Design review of a minibinder against a plasmid pRiA4b Orf3-like protein

The starting design was an 82-residue minibinder that laid four strands and a proline-rich loop against a surface made mostly of loops. Its target was a plasmid pRiA4b Orf3-like domain-containing protein from Acetobacteraceae.

Target sequence: MAPAALTATAVRLRITLKGSKPAIWREVLVPTSMTMQTLHQTIQAAMGWWDAHLFEFDVGDERIGMPDPDWDAAGVTPARRVKLASLLRRGVHRFTYLYDFGDHWEHLIEIKREIPLLPGEEVPILLAGERRCPPEDVGSLSGFEDFLDAMADPSHPEHEATTTWYGGPFDPTDMDEPRISGNLAAIARRRQRGKPTRRL

Starting binder: MKLSRETLEELLEEHREYRREVAENGYTPQKGYPPPKSKVLSVGGVLVELKFDKVVVIEPNRNYYVYTHDEFLEMLERLLRE

Folding the sequences together gives this model.
């Protein structure tokens, strides 16, 4: 009988777009073994975003992000070198994720209880969420407010241009769960391809 | 922010190249979504992120400045004349 204390664990993460009203949030189950680079990709998938801009995590005493080999800026640790599990062991249970310095999409990330990950469980996976995230490049939360006003009223002077720019209608209450879950499943499959699977 | 003439010329050339590349890939102000990937440059001790809609300059102390593309070009051209 396999022991219940497996070597693999997962945590639930609550991801909240700071300043959003009503709150725009996701809850995902993620393996603690993932790197912060993969966590970035997981958040992008959960928010329905395109990974088109810079990002950075701030975990209090360390900034973790995308260092440039030619940039000797102080104190940015490469996200591929930090595992989520290491943050847990340091007692970090809350941190921020900034995506797109220009539009300043800042998120509160809350780490919930760590649980055993059963063999064959595919993670990351979407557990819950509410509301559609702002379109990238819409111009921060204030630009999103303008976007919503324009999209909601066909007589708004910017309605046609805004609809054309976005490429269709926008429902702020529909987070597009099938797309989010599909993109998270793709991340989970990539983790499986990186593991030896041959019998010997 | 004080940049050498060599760095300013590099930024101008990279900015021109980025704008050409996104236009060649079909991006226009009316068709800018979903956004193309930004281009990040590490020059003169700062990071410069060329986004489709704007330019962000990020200092090592994490102060950052946001420009329209026109403002960024005007700034570069002014600094090159000084």
């Amino acid at each position: 009988m396999a022991p219940a204390a497996l070597t693999a664990t997962a945590v639930r993460l609550r991801i909240t777009l700071k300043g959003s009203k009503p709150a725009i949030w996701r809850e995902v189950l993620v393996p603690t073994s993932m790197t912060m680079q993969t966590l970035h990709q997981t958040i992008q998938a959960a928010m329905g975003w395109w990974d088109a801009h810079l990002f950075e995590f701030d975990v209090g005493d360390e900034r973790i992000g995308m260092p440039d080999p030619d940039w000797d800026a102080a104190g940015v640790t490469p996200a591929r070198r930090v595992k989520l599990a290491s943050l847990l062991r340091r007692g970090v249970h809350r941190f921020t994720y900034l995506y797109d310095f220009g539009d300043h999409w800042e998120h509160l990330i809350e780490i919930k209880r760590e649980i055993p990950l059963l063999p064959g469980e595919e993670v990351p996976i979407l557990l819950a969420g509410e509301r559609r995230c702002p379109p990238e490049d819409v111009g921060s939360l204030s630009g999103f407010e303008d976007f919503l006003d324009a999209m909601a009223d066909p007589s708004h002077p910017e309605h046609e241009a805004t609809t054309t720019w976005y490429g269709g209608p926008f429902d702020p209450t529909d987070m597009d769960e099938p797309r989010i879950s599909g993109n998270l499943a793709a991340i989970a499959r990539r983790r499986q391809r990186g593991k030896p699977t041959r019998r010997l | 922010m004080k940049l050498s003439r060599e760095t300013l010329e590099e930024l101008l050339e990279e900015h021109r190249e980025y704008r050409r590349e996104v236009a060649e890939n079909g991006y226009t102000p009316q068709k800018g979504y979903p956004p193309p990937k930004s281009k990040v440059l590490s020059v003169g001790g700062v990071l410069v992120e060329l986004k489709f809609d704007k330019v962000v300059v990020i200092e090592p102390n994490r102060n950052y400045y946001v420009y329209t593309h026109d403002e960024f070009l005007e700034m570069l051209e002014r600094l090159l004349r000084e």

All structures and rankings here were computed predictions, not measurements.

In the binder's loop, Tyr33 rested on target Pro135, Glu136, Trp165 and Tyr166, while Pro34 and Pro35 met target Trp50. From the strands, Val40, Leu47 and Ile58 covered target Leu54, Trp71 and Phe101, respectively. Binder Lys51, Lys54 and Arg62 formed salt bridges with acidic target residues. This design was the first reference, the running best on which each round was built.

Round 1 tried Tyr33Arg + Arg62Lys + Tyr64Val. Tyr33 had lain on the target's Trp165 patch, Arg62 had paired with target Glu56, and Tyr64 had touched target Phe101 and His104. The variant ranked far worse. Lys62 kept the salt bridge, but Arg33 left the patch and Val64 only grazed Phe101. Losing both aromatic rings with little in return was a plausible cause.

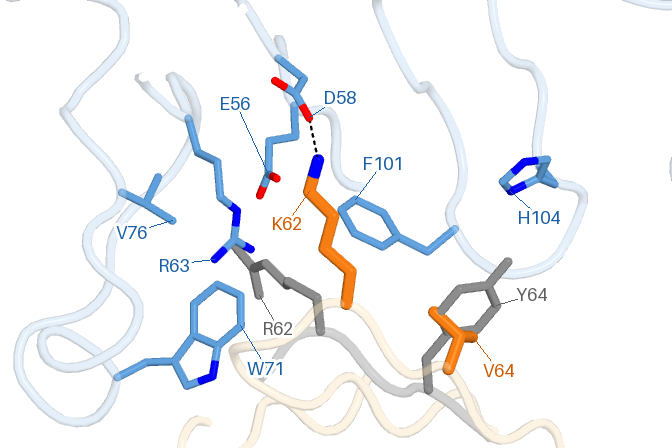
Arg62Lys and Tyr64Val near target Glu56, Asp58 and Phe101, with old side chains gray, new ones orange and target residues blue. Throughout, dashed lines are the polar contacts of just the one model drawn; only those that persist from model to model count as bonds in the text.

Round 2 made Ser42His + Asp53Tyr + Val66His. Ser42 had brushed target Asp68, Asp70 and Trp71, Asp53 had sat near target Asp103 and Asp137, and Val66 had skimmed target Gly102. This ranked far worse than the reference. His42 and Tyr53 gained hydrogen bonds to Asp68 and Asp103, but binder Tyr33 lost its packing around target Trp165, which may have outweighed them.

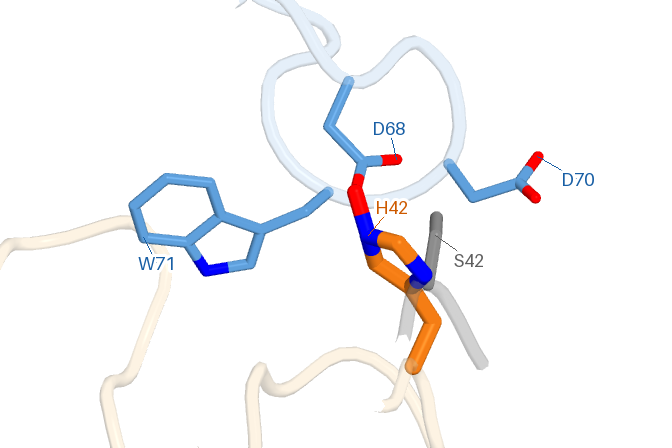
Ser42His beside target Asp68, Asp70 and Trp71.

In round 3, Gln30Tyr + Leu47Lys replaced a glutamine at the edge of target Thr164 and Trp165 and the leucine on target Trp71. The pair ranked far worse. Tyr30 lay along target Tyr166 to Pro169, and Lys47 paired with target Asp68. Binder Tyr33 again lost packing, so the added contacts apparently came at the cost of a rearranged loop.

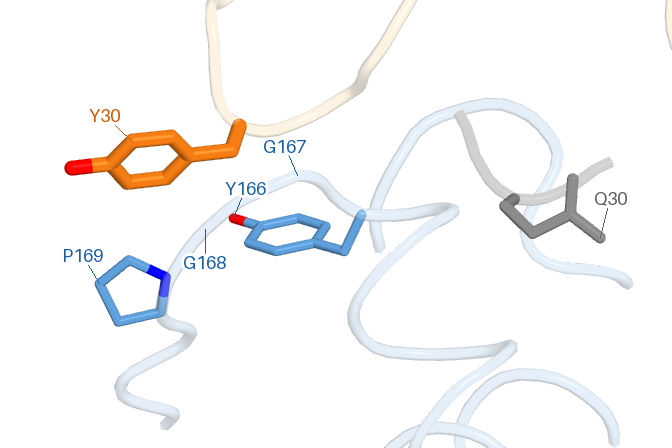
Gln30Tyr along target Tyr166 to Pro169, with the old binder overlaid on the new pose.

Round 4 combined Gln30Met + Pro34Ile + Ser38Phe. Gln30 had made only glancing contact, Pro34 had leaned on target Trp50, and Ser38 had hydrogen-bonded to the backbone of target Ala52. The result ranked far worse, and the binder could not be placed reliably. Removing a proline and enlarging a serine may have distorted the loop.

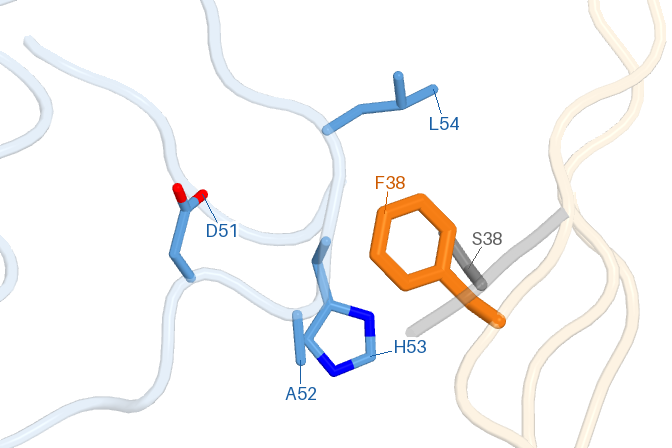
Ser38Phe near target Asp51, Ala52 and His53.

Round 5 tested Pro35Leu + Leu47Phe. Pro35 had nestled among target Trp50, Ala52, Glu136 and Asp137, with Leu47 against target Trp71. It ranked far worse and gave no dependable binding geometry. Proline restricts the backbone, so its loss could have loosened the loop, though neither substitution was tested alone.

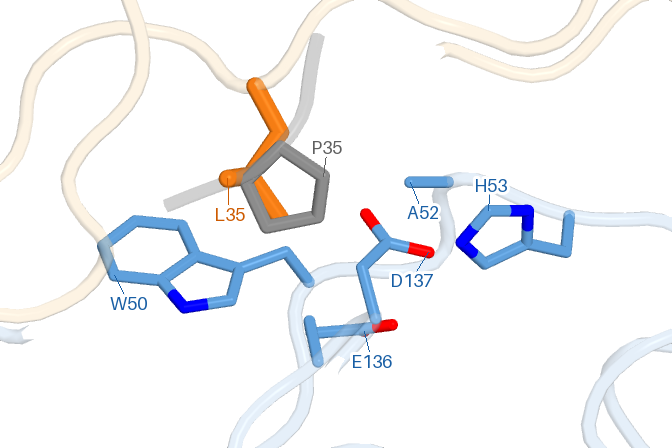
Pro35Leu among target Trp50, Ala52, Glu136 and Asp137.

Round 6 brought Leu47Ile + Arg62Gln, at the contact with target Trp71 and the salt bridge to target Glu56. The design ranked far worse. Ile47 still met Trp71 and Gln62 hydrogen-bonded to target Arg63, but the salt bridge was gone and binder Pro35 lost target Ala52. The missing charge pair may have contributed.

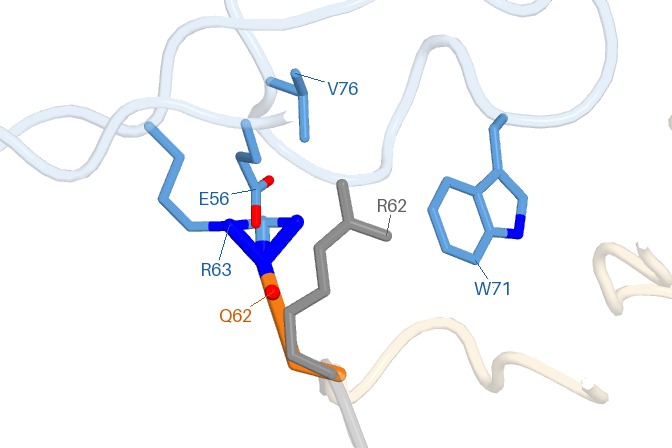
Arg62Gln near target Glu56, Arg63 and Trp71.

In round 7, Phe52Tyr + Arg62Lys altered a ring that just reached target Asp137 and the arginine paired with target Glu56. This variant ranked worse. Tyr52 added no contact, Lys62 switched to target Asp58, and binder Asp53 stopped resting on Asp137. Positive charge alone may not have reproduced the reach and hydrogen bonding of arginine.

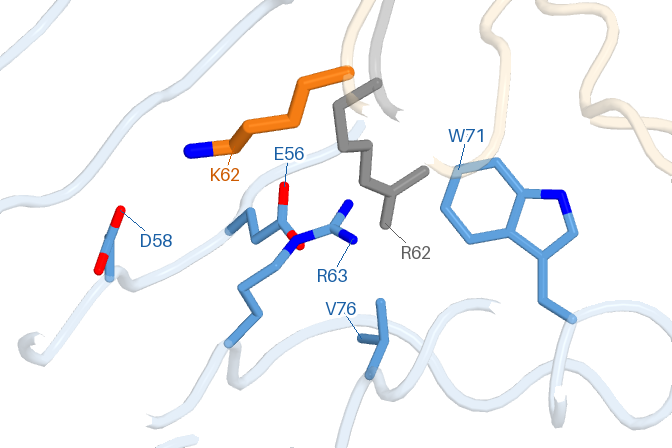
Arg62Lys near target Glu56, Asp58 and Arg63.

Round 8 introduced Tyr33Arg + Pro36Phe + Lys51Phe. Tyr33 had covered the target's Trp165 patch, Pro36 had grazed target Ala52, and Lys51 had lain on target His53 while bridging target Asp100 and Asp137. The combination ranked far worse, with no trustworthy placement. A phenyl ring cannot offset neighboring carboxylates, making position 51 a likely contributor alongside the loop changes.

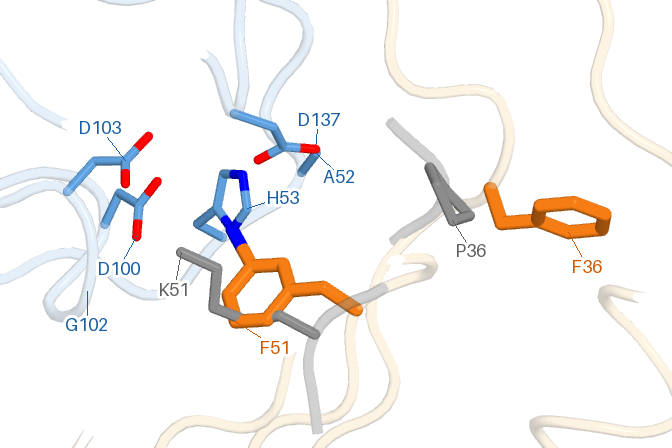
Lys51Phe and Pro36Phe near target Ala52, His53, Asp100 and Asp137.

Round 9 paired Val40Leu + Arg62Tyr, where the valine had touched target Leu54 and the arginine target Glu56 and Arg63. It ranked worse. Leu40 stayed on Leu54, and Tyr62 exchanged the salt bridge for packing that included target Trp71, Val76 and Phe101. Binder Pro35 lost most of its contacts, suggesting that a closer fit at one end unseated the other.

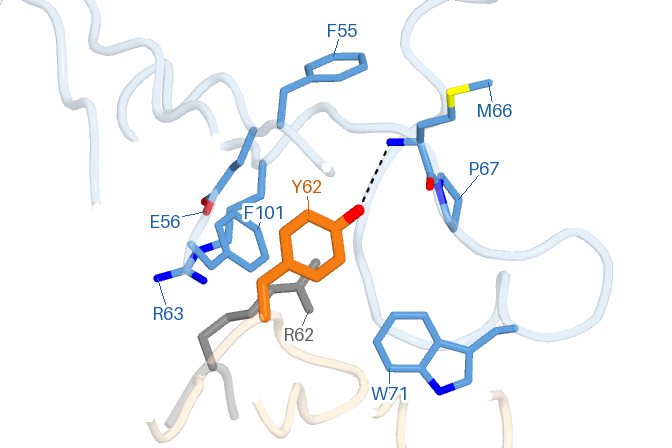
Arg62Tyr among target Glu56, Met66, Trp71 and Phe101.

Round 10 applied Leu47Phe + Asp53Thr + Lys54Leu. The old residues had met target Trp71, Asp137 and Asp103, respectively, the last through a salt bridge. Together the substitutions ranked far worse. Phe47 reached target Asp70 as well as Trp71, but Thr53 scarcely met Asp137 and Leu54 kept only target Gly102. The contacts did not single out a cause.

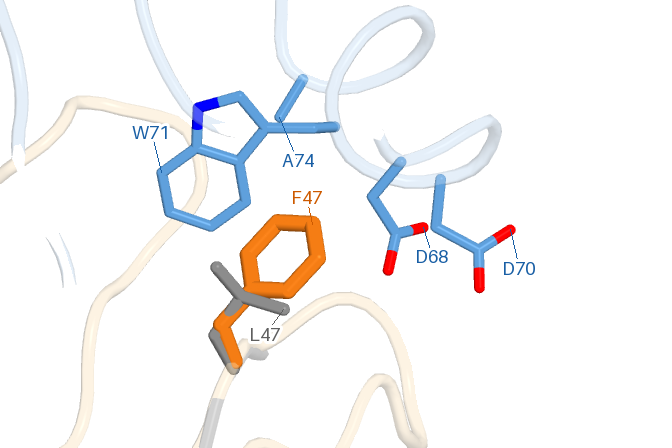
Leu47Phe beside target Asp68, Asp70 and Trp71.

Round 11 tried Ser38Gly + Lys51Tyr + Lys54His. Ser38 had hydrogen-bonded to target Ala52, and the lysines had paired with target Asp100, Asp103 and Asp137. The variant ranked far worse, and its position on the target was uncertain. Withdrawing both positive charges from this acidic cluster probably hurt, and glycine may have made the loop more flexible.

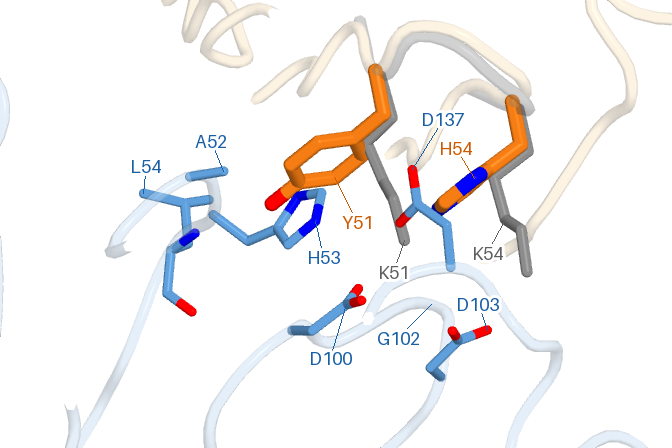
Lys51Tyr and Lys54His near target Asp100, Asp103 and Asp137, with the variant overlaid on the reference pose.

Round 12 made Val40Tyr + Ser42Arg + Tyr64Thr. Val40 had rested on target Leu54, Ser42 had hardly reached the target's Asp68 loop, and Tyr64 had met target Phe101 and His104. This design ranked better and became the reference, carrying all three substitutions forward. Tyr40 kept the packing and added a hydrogen bond to the Leu54 backbone, Arg42 formed a salt bridge with Asp68, and Thr64 only brushed Phe101. The binder shifted, with its Tyr27 taking over from Tyr33 on target Glu136 and Trp165. The new polar contacts and reseated loop together probably repaid the loss at position 64.

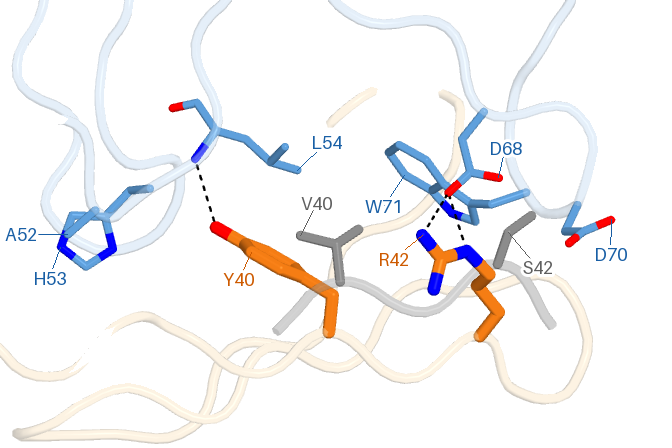
Ser42Arg and Val40Tyr near target Leu54, Asp68, Asp70 and Trp71.

Round 13 tested Tyr27Phe + Pro36Asp + Leu47Ile. Tyr27 had hydrogen-bonded to the backbone of target Glu136 and lain on target Trp165, Pro36 had skimmed target Asp137, and Leu47 had covered target Trp71. It ranked far worse. Ile47 held its contact, but neither Phe27 nor Asp36 stayed on the target. The tyrosine hydroxyl may have anchored the loop, and a new carboxylate near Asp137 could have been repelled.

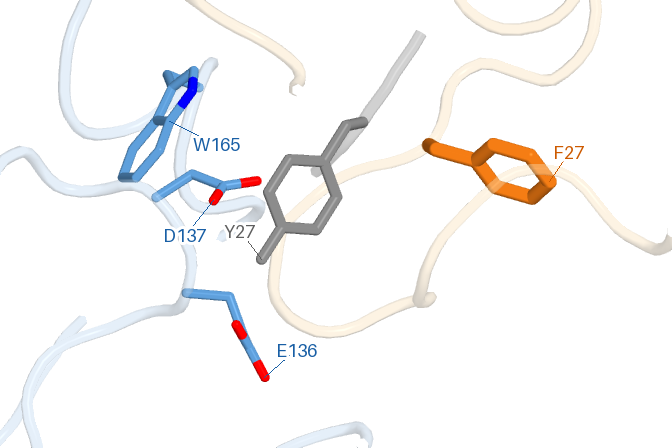
Tyr27Phe near target Glu136, Asp137 and Trp165.

In round 14, Lys31Ile + Tyr40Thr changed a lysine at the fringe of target Tyr166 and Gly167 and the tyrosine on target Leu54. The pair ranked far worse, and no reliable complex emerged. Threonine was probably too short to supply the tyrosine's hydrogen bond, although a loop effect from Ile31 remained possible.

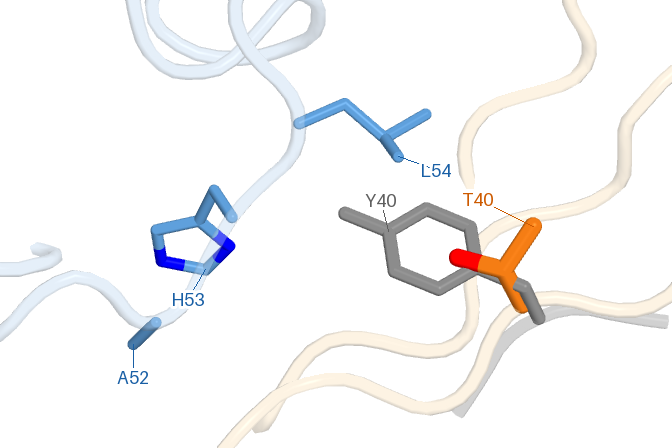
Tyr40Thr beside target Ala52, His53 and Leu54.

Round 15 combined Arg42Met + Asp53Ala + Glu59Ala. Arg42 had paired with target Asp68, Asp53 had touched target Asp137, and Glu59 had grazed target Trp71. The result ranked far worse. Met42 lay on target Asp70 and Trp71 without a salt bridge, Ala53 made no lasting contact, and binder Tyr27 let go of target Glu136. Any relief from removing acidic residues apparently fell short of these losses.

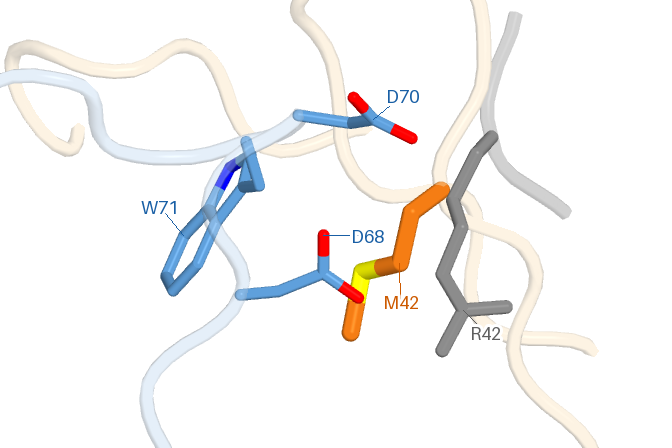
Arg42Met beside target Asp68, Asp70 and Trp71.

Round 16 introduced Arg42Asn + Pro60Ser + Arg62Met. In the reference, Arg42 paired with target Asp68, Pro60 touched target Arg63 and Asp72, and Arg62 bridged target Glu56 and Asp72. This ranked far worse. Asn42 hydrogen-bonded to Asp68 and Met62 kept packing against target Trp71 and Phe101, but the salt bridges vanished and binder Tyr27 lost its hydrogen bonds. Neutral side chains seemed poorer partners for these acidic sites.

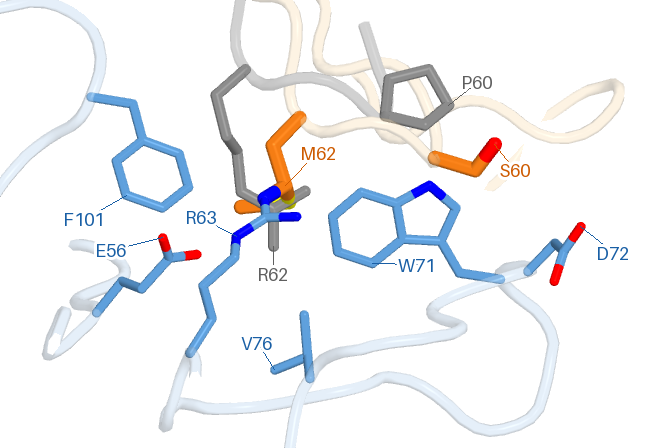
Arg62Met and Pro60Ser near target Glu56, Arg63, Trp71 and Asp72.

Round 17 tried Arg42Lys + Lys54Ala, replacing the salt-bridge partners of target Asp68 and Asp103. The variant ranked better, and both substitutions were kept. Lys42 paired with both target Asp68 and Asp70 and lay against target Trp71, while Ala54 had no stable contact. Binder Pro35 and Val66 settled onto target Ala52 and Gly102, respectively. Lysine may have fitted the acidic loop more closely, but the two substitutions' effects could not be separated.

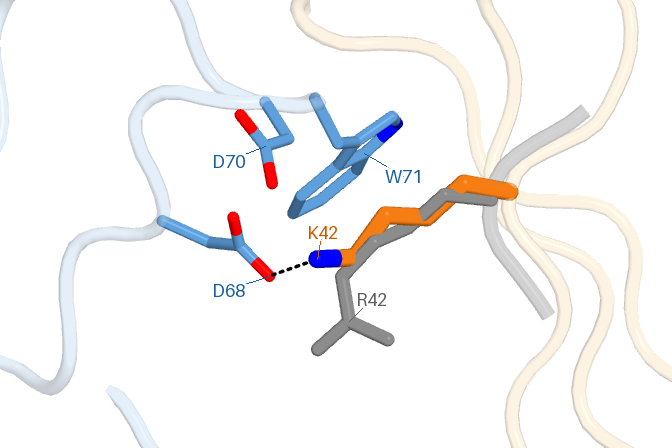
Arg42Lys beside target Asp68, Asp70 and Trp71.

The best design overall came from round 17 and carried Val40Tyr + Ser42Lys + Lys54Ala + Tyr64Thr. It ranked far better than the start, and its interface was predicted with confidence.

Final binder: MKLSRETLEELLEEHREYRREVAENGYTPQKGYPPPKSKYLKVGGVLVELKFDAVVVIEPNRNTYVYTHDEFLEMLERLLRE

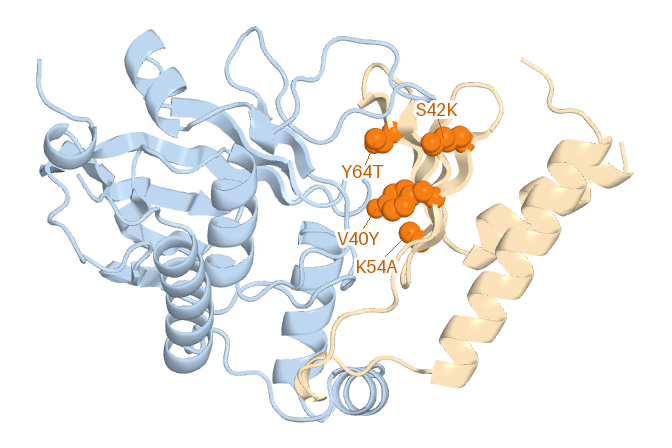
The final complex, with the target pale blue, the binder pale orange and side chains that differ from the start as orange spheres.

The predictions favored a binder with well-placed positive charges: lysine at 42 for target Asp68 and Asp70, lysine at 51 for target Asp100, Asp103 and Asp137, and arginine at 62 for target Glu56 and Asp72. Between them, they favored tyrosine at 40 to pack and hydrogen-bond at target Leu54, and aliphatic Leu47 and Ile58 over the target's Trp71 and Phe101 region. In the binder's loop, Tyr27 through Gln30 carried the contact around target Trp165 and Tyr166, while Pro34 and Pro35 held target Trp50. Binder Lys54 and Tyr64 could be given up alongside other changes.

Because substitutions always came in groups, the cautions are inferences. The predictions disfavored removing the charge at binder positions 42, 51 or 62, replacing the loop prolines or Ser38, and losing the tyrosines at 27 or 40. Variants replacing binder Asp53 also ranked far worse, despite its acidic neighbors. Extra local contacts tended not to pay when the binder's loop lost its seat on the target.